Residue Replacements in a Minibinder for a DUF302 Domain-Containing Protein

The target is a DUF302 domain-containing protein from Actinomycetes.

Target sequence: MSTFPVRRLDVAVPSLSDFRQSYEAAVPPVPEEELESLIRREASWPEITALIDAAAPHGFMIFEKNAAHPVFRRAGHQAICFWYLMGNHTIAERMYRHDPRTMLYAPLRTAIWQDEAGAAWFSVDQPSTHFAGLGIPEVTEVGVELDRKLAALLDFLGTDVPDALLRS

Starting binder sequence: MLTPEEKEERRRRNRRRYIRRLAEADKRYFQLRAKIIEKYGGKLSPEELAKILEELQRALLKELRALFEEYEEEEAEDEE

In silico complex, binder last:
Amino acid sequence: MSTFPVRRLDVAVPSLSDFRQSYEAAVPPVPEEELESLIRREASWPEITALIDAAAPHGFMIFEKNAAHPVFRRAGHQAICFWYLMGNHTIAERMYRHDPRTMLYAPLRTAIWQDEAGAAWFSVDQPSTHFAGLGIPEVTEVGVELDRKLAALLDFLGTDVPDALLRS
Amino acid sequence: MLTPEEKEERRRRNRRRYIRRLAEADKRYFQLRAKIIEKYGGKLSPEELAKILEELQRALLKELRALFEEYEEEEAEDEE
């Protein structure tokens, strides 16, 4: 059993729908069909990373997305939540080579959500705080790199950038 | 001699410059990576190509550390 501190980042966004549209445009889906084809023909790692690099203009792709709120609306709740898994196989490999348990925290889990009062947010756990929990210096360093990539993405999307992502 | 408002404006400017340089470093890395794969992907063994790409990646990490150190120095000067 291992315990370690993790920092959740909550970033206010002015419009849930506008931010969601911008976020999903900036973070395109994983090219699953092309990736499966490369794996089937036993393509080299550099060939796979070339596909990944071309598909991730800001260093991230969406692995999965889901609208969580429709089912809970049936229980009477008005809060809105879209959650995502976002990541990059090239970056993840630099951690996976040291410890496959890094896949507990990669891809990153993000959420775009609105409370019942109407305030909208983007939330994600600070990558470096999750990955540092494994106690492997090389993995921690990639976690800090992910903080910087996330900062650049949030800046591109026009949101405030939490100081924690810039000073880790 | 800066007013509190002028100090805050300089901090915002330094922070924006740092974030911009992070994004530029990342973009340069991916552009160089793509060029190396295009030029050498059919000519080098997978192992040789991987070593070159790993060196490029280490250079990115080194640059990110240097950018952070420069940003910290600028912030320390503003707090004087």
């Amino acid at each position: 059993m291992s315990t370690f501190p993790v920092r959740r980042l909550d970033v206010a966004v002015p419009s849930l729908s506008d931010f969601r549209q911008s976020y999903e445009a900036a973070v395109p889906p994983v090219p699953e069909e092309e990736l499966e084809s490369l794996i089937r023909r036993e393509a080299s790692w550099p060939e796979i990373t070339a596909l990944i690099d071309a598909a991730a203009p800001h260093g991230f792709m969406i692995f999965e997305k889901n609208a969580a709120h429709p089912v809970f609306r049936r229980a009477g709740h008005q809060a809105i939540c879209f959650w995502y898994l976002m990541g990059n196989h090239t970056i993840a490999e630099r951690m996976y080579r040291h410890d496959p348990r890094t896949m507990l925290y990669a891809p990153l889990r993000t959420a775009i959500w609105q409370d019942e009062a109407g305030a909208a947010w983007f939330s994600v756990d600070q990558p470096s705080t999750h990955f540092a929990g494994l106690g492997i210096p090389e993995v921690t360093e990639v976690g800090v790199e992910l903080d910087r990539k996330l900062a650049a993405l949030l800046d591109f999307l026009g949101t405030d950038v939490p100081d924690a992502l810039l000073r880790s | 001699m800066l007013t509190p408002e002028e100090k805050e404006e300089r901090r915002r400017r330094n922070r924006r410059r740092y974030i911009r340089r992070l994004a530029e470093a990342d973009k340069r890395y991916f552009q160089l990576r793509a060029k190396i794969i295009e030029k050498y992907g059919g000519k080098l063994s997978p192992e040789e190509l991987a070593k070159i790409l790993e060196e490029l990646q280490r250079a990115l990490l080194k640059e990110l550390r240097a950018l952070f150190e420069e940003y910290e120095e600028e912030e320390a000067e503003d707090e004087e």

Every structure and every binding outcome below is a prediction computed from modelled complexes of target and binder, not a measurement.

Problem 1. The first candidate carries I19A, in the binder's helix 1. The starting design has no reliably modelled placement on the target, so what I19 touches is unknown. What does trimming this side chain do?

Solution. The candidate is inferior by the score, and the starting design stays the best design so far. A19 has no reliable placement either, so contacts cannot explain the result. One inference is that A offers less greasy surface than I.

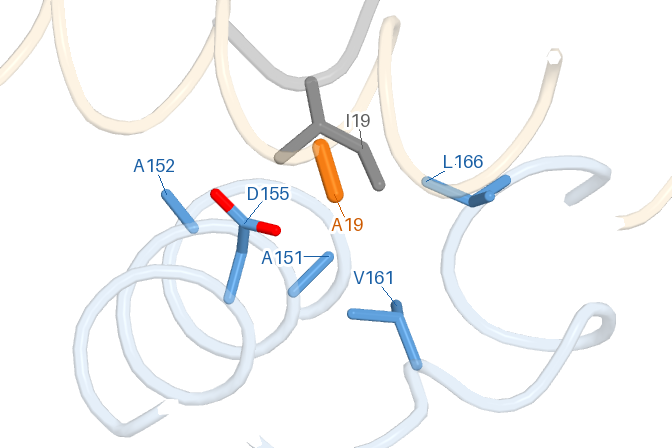
I19A, with the old side chain gray, the new one orange and the target's A151, A152, D155, V161 and L166 blue. The close-ups each come from a single predicted structure, whose polar contacts are dashed; the text counts only contacts that most of the models share.

Problem 2. G41L falls in the loop between the binder's two helices. G41 has no side chain, and its surroundings are still unresolved. What happens when L takes its place?

Solution. The modelled interface improves greatly, and L41 is carried forward. A trustworthy placement now appears, with L41 resting against the target's E47. Probably L supplies nonpolar surface that G lacks, here meeting the carbon part of E47's side chain.

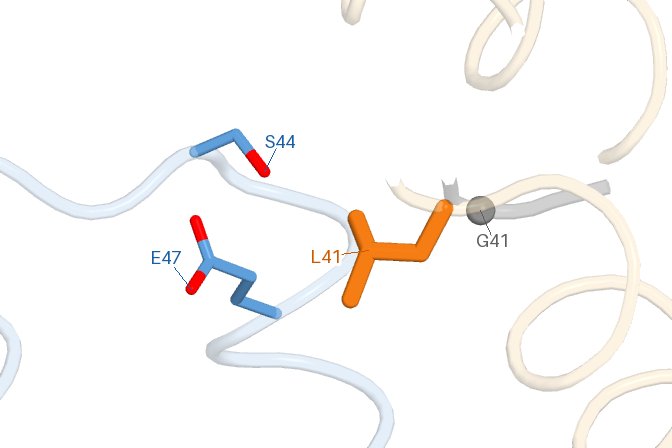
G41L, with the target's S44 and E47.

Problem 3. P46Q sits near the start of the binder's helix 2, where P46 lies against the target's S44. Can a polar, more flexible residue do the same job?

Solution. This replacement is predicted to weaken binding, so P46 stays. Q46 still touches S44, so the contacts do not account for the loss. The stiffness of P may matter here, but that is a guess.

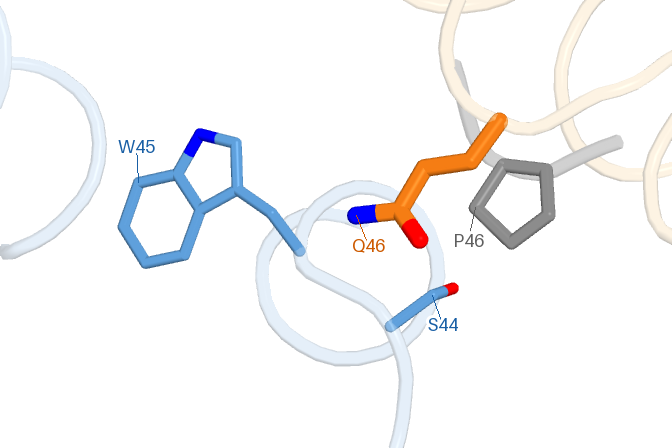
P46Q, with the target's S44 and W45.

Problem 4. F68Y adds a hydroxyl to a ring in helix 2. F68 lies against the target's R148. Does the extra polar group help?

Solution. The score hardly moves, and F68 is kept. Y68 holds R148, reaches R167 and makes an H-bond to the backbone of R167. These additions bring no predicted gain, and the contacts do not say why.

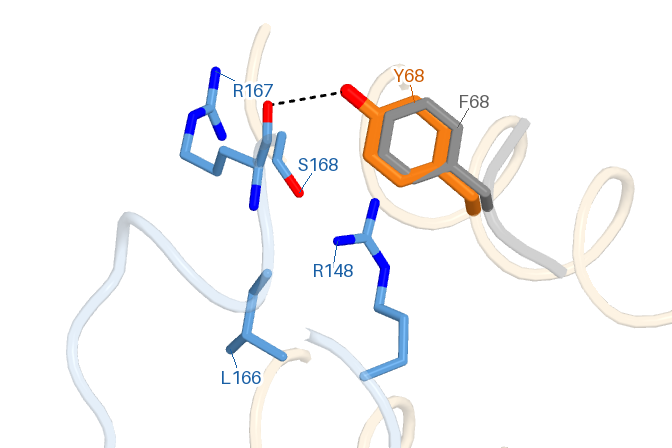
F68Y, with the target's R148, L166, R167 and S168.

Problem 5. Two replacements arrive together in helix 2: K62E + F68Q. K62 has no lasting contact with the target, while F68 lies against R148. What does the pair do?

Solution. The candidate is predicted to stabilize the complex, and both replacements are carried forward. E62 still touches nothing consistently, and Q68 only grazes the target's R148 and S168. Q may suit this polar, charged patch, but the pair is never separated, so neither change earns the credit.

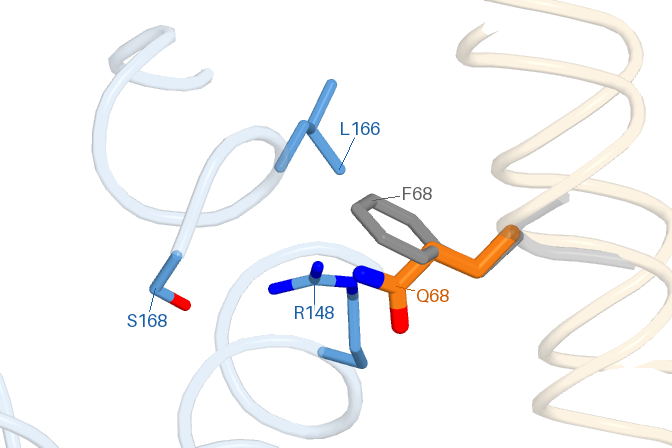
F68Q, with the target's R148, L166 and S168.

Problem 6. Four replacements enter helix 2: L61Y + R65Q + Y71P + E75D. In the best design so far, L61 touches the target's E145, R65 forms a salt bridge with E141, Y71 lightly meets L166, and E75 forms a salt bridge with R167. How does the set fare?

Solution. The modelled interaction gets much weaker, and none of the four is kept. Y61 moves to E141, while Q65, P71 and D75 have no lasting contacts. An H-bond from the binder's R33 to the target's T90 also disappears. Losing two salt bridges is a likely part of the cause, as is P, which tends to break helices, but the four effects cannot be told apart.

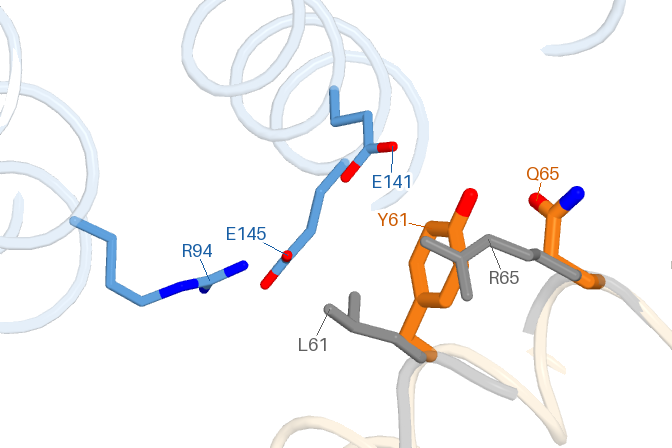
L61Y and R65Q, with the target's R94, E141 and E145.

Problem 7. E54S is in helix 2. E54 pairs with the target's R97 but also sits near E93, which carries the same negative charge. Is the residue better removed or kept?

Solution. The candidate is predicted to destabilize the complex, and E54 stays. S54 has no lasting contact: the awkward closeness to E93 goes, but so does the link to R97. Nearby, Y18 leaves R148, and F30 shifts from D53 to K149. S is probably too short to reach R97.

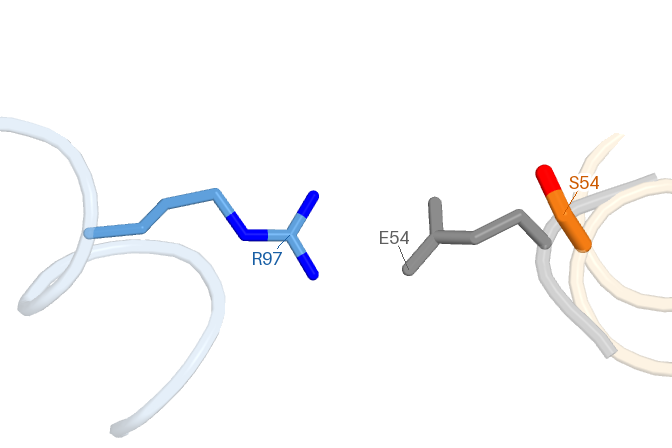
E54S, with the target's R97.

Problem 8. R33P + E75K changes both helices. R33, in helix 1, touches the target's T49, forms a salt bridge with D53 and an H-bond to T90. E75, in helix 2, forms a salt bridge with R167. What follows?

Solution. The modelled interface deteriorates severely, and the best design so far is unchanged. The binder no longer has a reliable placement, so no new contacts can be read. P can disrupt a helix, and K75 would set positive charge against R167; either could be responsible.

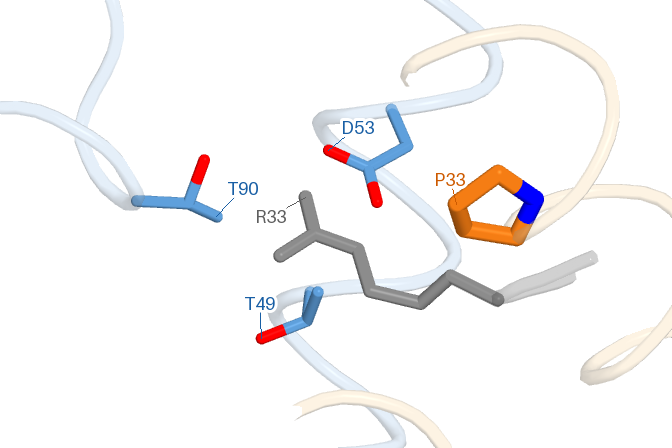
R33P, with the target's T49, D53 and T90.

Problem 9. I19M + L41Y returns to two earlier positions. I19 now has a visible setting, against the target's D155, V161 and L166, and L41 rests on E47. Will larger or more flexible side chains serve?

Solution. The candidate is far inferior by the score, and I19 and L41 remain. Again the reliable placement is lost, so the new contacts are unknown. M is floppier than I, and Y bulkier and more polar than L, but the pair does not show which does the harm.

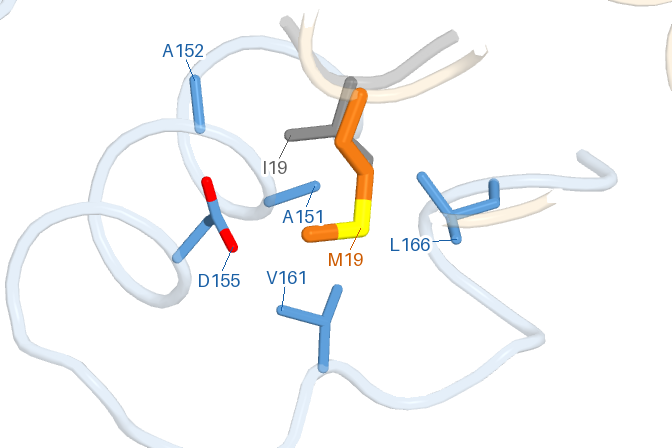
I19M, with the target's A151, A152, D155, V161 and L166.

Problem 10. F30V shrinks a side chain in helix 1. F30 lies against the target's D53. Is the ring needed?

Solution. It is not: the replacement is predicted to strengthen binding, and V30 is carried forward. V30 keeps the D53 contact, and the binder's L53 newly meets the target's P46, though R33 loses its H-bond to T90. A smaller side chain may let neighbours settle more closely.

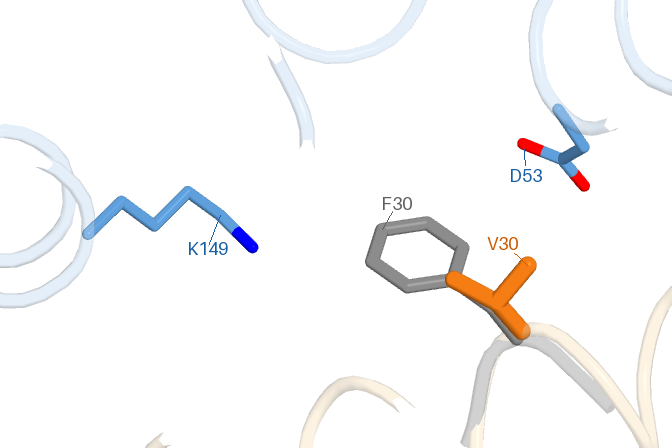
F30V, with the target's D53 and K149.

Problem 11. E80Q removes a negative charge at the binder's last residue, beyond helix 2. E80 has no lasting contact with the target. Does the charge matter?

Solution. The predicted binding is essentially unchanged, and E80 stays. Q80 touches nothing lasting either, which fits a position outside the interface.

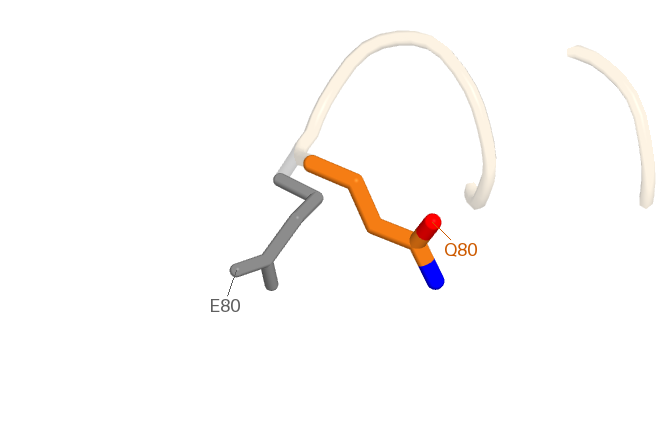
E80Q, with no target residue close enough to be drawn.

Problem 12. R33K swaps one positive residue for another in helix 1. R33 touches the target's T49 and forms a salt bridge with D53. Is K an adequate stand-in?

Solution. The two come out about level, and R33 is kept for now. K33 preserves the salt bridge with D53 and forms an H-bond to T49, while the binder's I37 loses its own T49 contact. The shared positive charge probably explains the near tie.

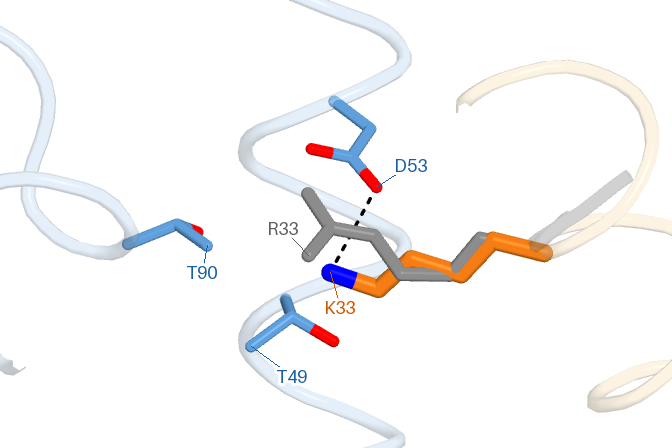
R33K, with the target's T49, D53 and T90.

Problem 13. Q57W puts a large aromatic residue in helix 2, where Q57 lies against the target's R94. Does more surface mean a better candidate?

Solution. There is no real change by the score, and Q57 stays. W57 keeps R94 and adds V142 and an H-bond to E145. Elsewhere, though, Y18 loses R148, and both R33 and I37 lose T49. The local gains may simply be offset by those losses.

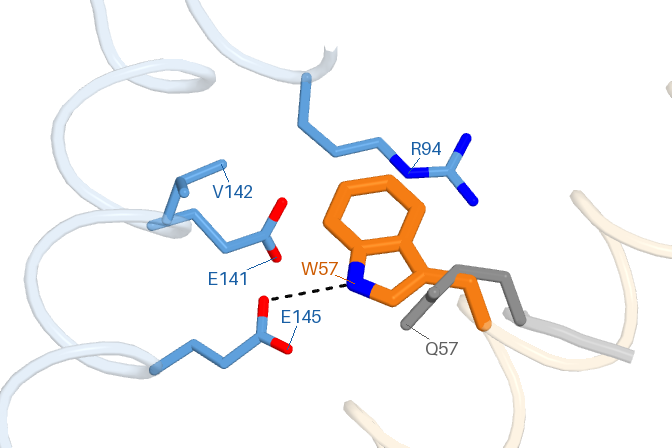
Q57W, with the target's R94, E141, V142 and E145.

Problem 14. R58E + E72D alters two helix 2 residues, neither with a lasting target contact. What does changing them achieve?

Solution. The modelled interaction is neither clearly stronger nor weaker, and both originals stay. E58 remains without a contact; D72 forms an H-bond to the target's S168, and Q68 forms one to R148, while R33 leaves T49. Two added H-bonds need not help, since polar groups also give up water to form them.

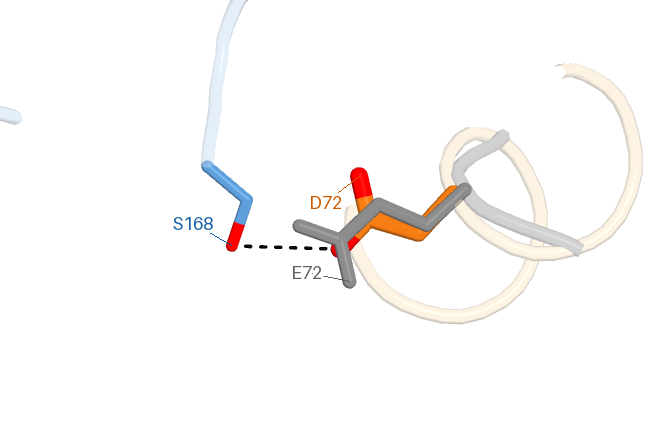
E72D, with the target's S168.

Problem 15. Y18W + I19M changes neighbours in helix 1. Y18 makes an H-bond to the target's R148 and also lies against R148 and L166; I19 sits among A152, D155, V161 and L166. Can this pair be exchanged?

Solution. The candidate is predicted to destabilize the complex strongly, and Y18 and I19 remain. W18 has no lasting contact, whereas M19 keeps most of I19's and trades A152 for A151. W may be too bulky for the space Y18 fills, but the two changes are not isolated.

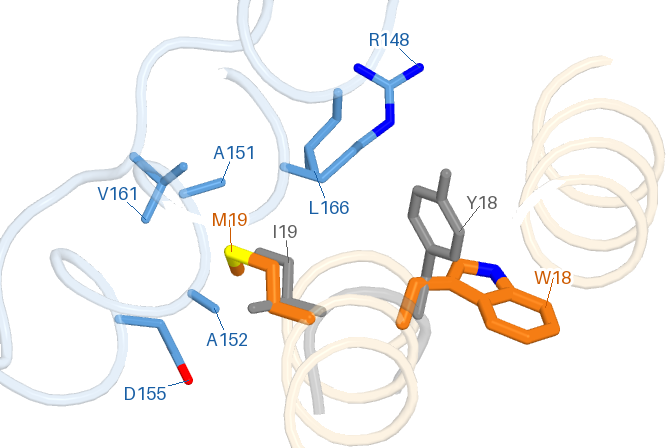
Y18W and I19M, with the target's R148, A151, A152, D155, V161 and L166.

Problem 16. R33K + A50T + L61V + Y71F spans both helices. R33 touches the target's T49 and pairs with D53; A50 brushes P46, L61 meets E145, and Y71 lightly meets L166. What does the set do?

Solution. The modelled interface improves, and all four are carried forward. K33 keeps the D53 salt bridge, T50 brushes W45 and P46, V61 only grazes R94 and E145, and F71 now sits firmly against L166. A ring without a hydroxyl suits greasy L166, a plausible contribution, though no single replacement can be credited.

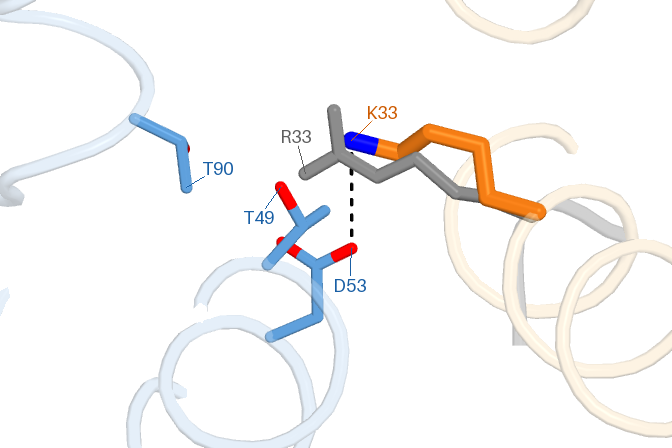
R33K, with the target's T49, D53 and T90.

Problem 17. Y18F + E54Q removes a hydroxyl from helix 1 and a charge from helix 2. Y18 holds R148 and L166, with an H-bond to R148; E54 pairs with R97 near E93. Are those polar features essential?

Solution. The pair scores about the same, and neither is adopted. F18 still covers R148 and L166, and Q54 lightly touches R97. Q68 gains H-bonds to R148 and to the backbone of L166, which may make up for what is lost.

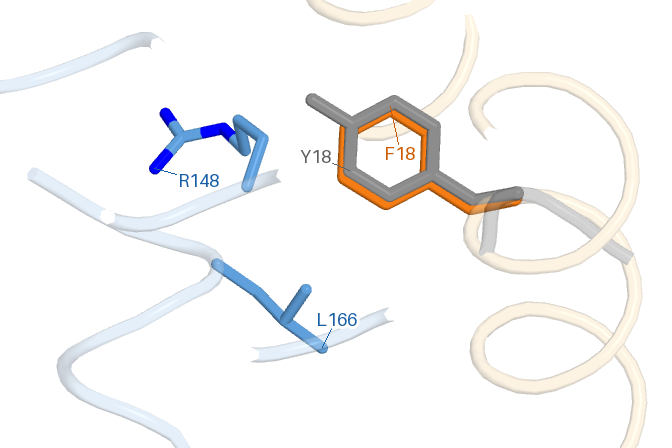
Y18F, with the target's R148 and L166.

Problem 18. Y18F now comes alone, with the same starting contacts to R148 and L166. What does the hydroxyl contribute by itself?

Solution. Very little, it seems: predicted binding holds steady, and Y18 stays. F18 keeps its hold on both target residues, and Q68 again gains its two H-bonds. The ring probably matters more than the hydroxyl.

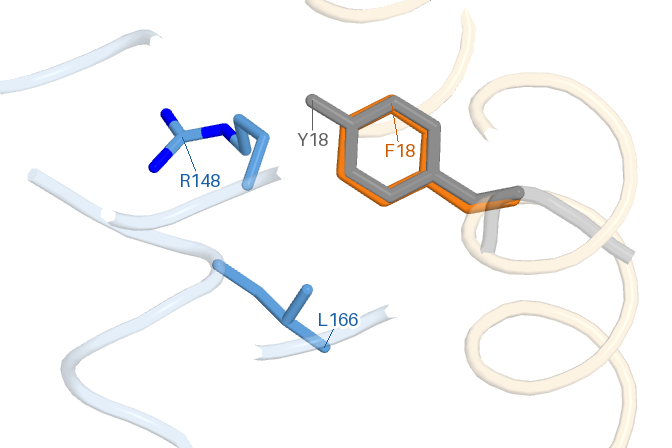
Y18F, with the target's R148 and L166.

The best design overall is therefore the one from Problem 16. It carries F30V, R33K, G41L, A50T, L61V, K62E, F68Q and Y71F, and is predicted to be far superior to the starting design.

Final binder sequence: MLTPEEKEERRRRNRRRYIRRLAEADKRYVQLKAKIIEKYLGKLSPEELTKILEELQRALVEELRALQEEFEEEEAEDEE

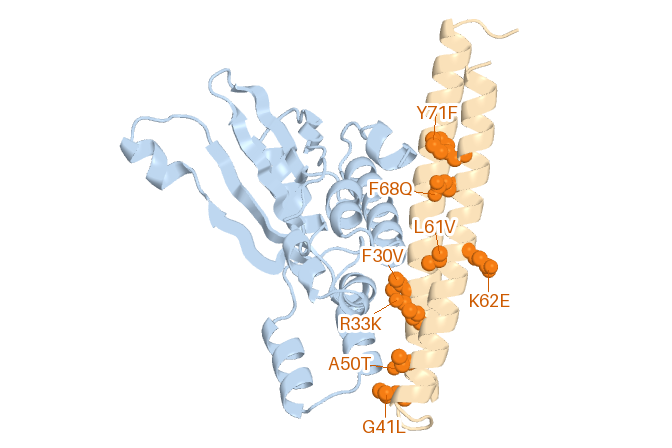
The whole final complex, with the target pale blue, the binder pale orange and the side chains that differ from the start shown as orange spheres.

What does this target want from a binder? The predictions favor a nonpolar core on helix 1, with I19 among A152, D155, V161 and L166. A fares worse there, and M appears only in failing pairs. Beside it, position 18 wants an aromatic ring over R148 and L166: Y and F do equally well, while W is doubtful. F71 adds a ring against L166, and L41 in the loop brings the clearest single gain. At position 30, V is preferred to F.

Around this core, charges should be matched. R15 faces D163, D26 faces K149, K33 faces D53, R65 faces E141 and E75 faces R167. At position 33, K and R are interchangeable. At 54, E or Q serves, but S does not, so reach toward R97 seems to matter more than full charge. P46 is best left alone. The predictions advise against P within the helices and against losing or reversing the paired charges, though those warnings come from combined replacements. Extra contacts, as with Q57W, are no guarantee of a better prediction.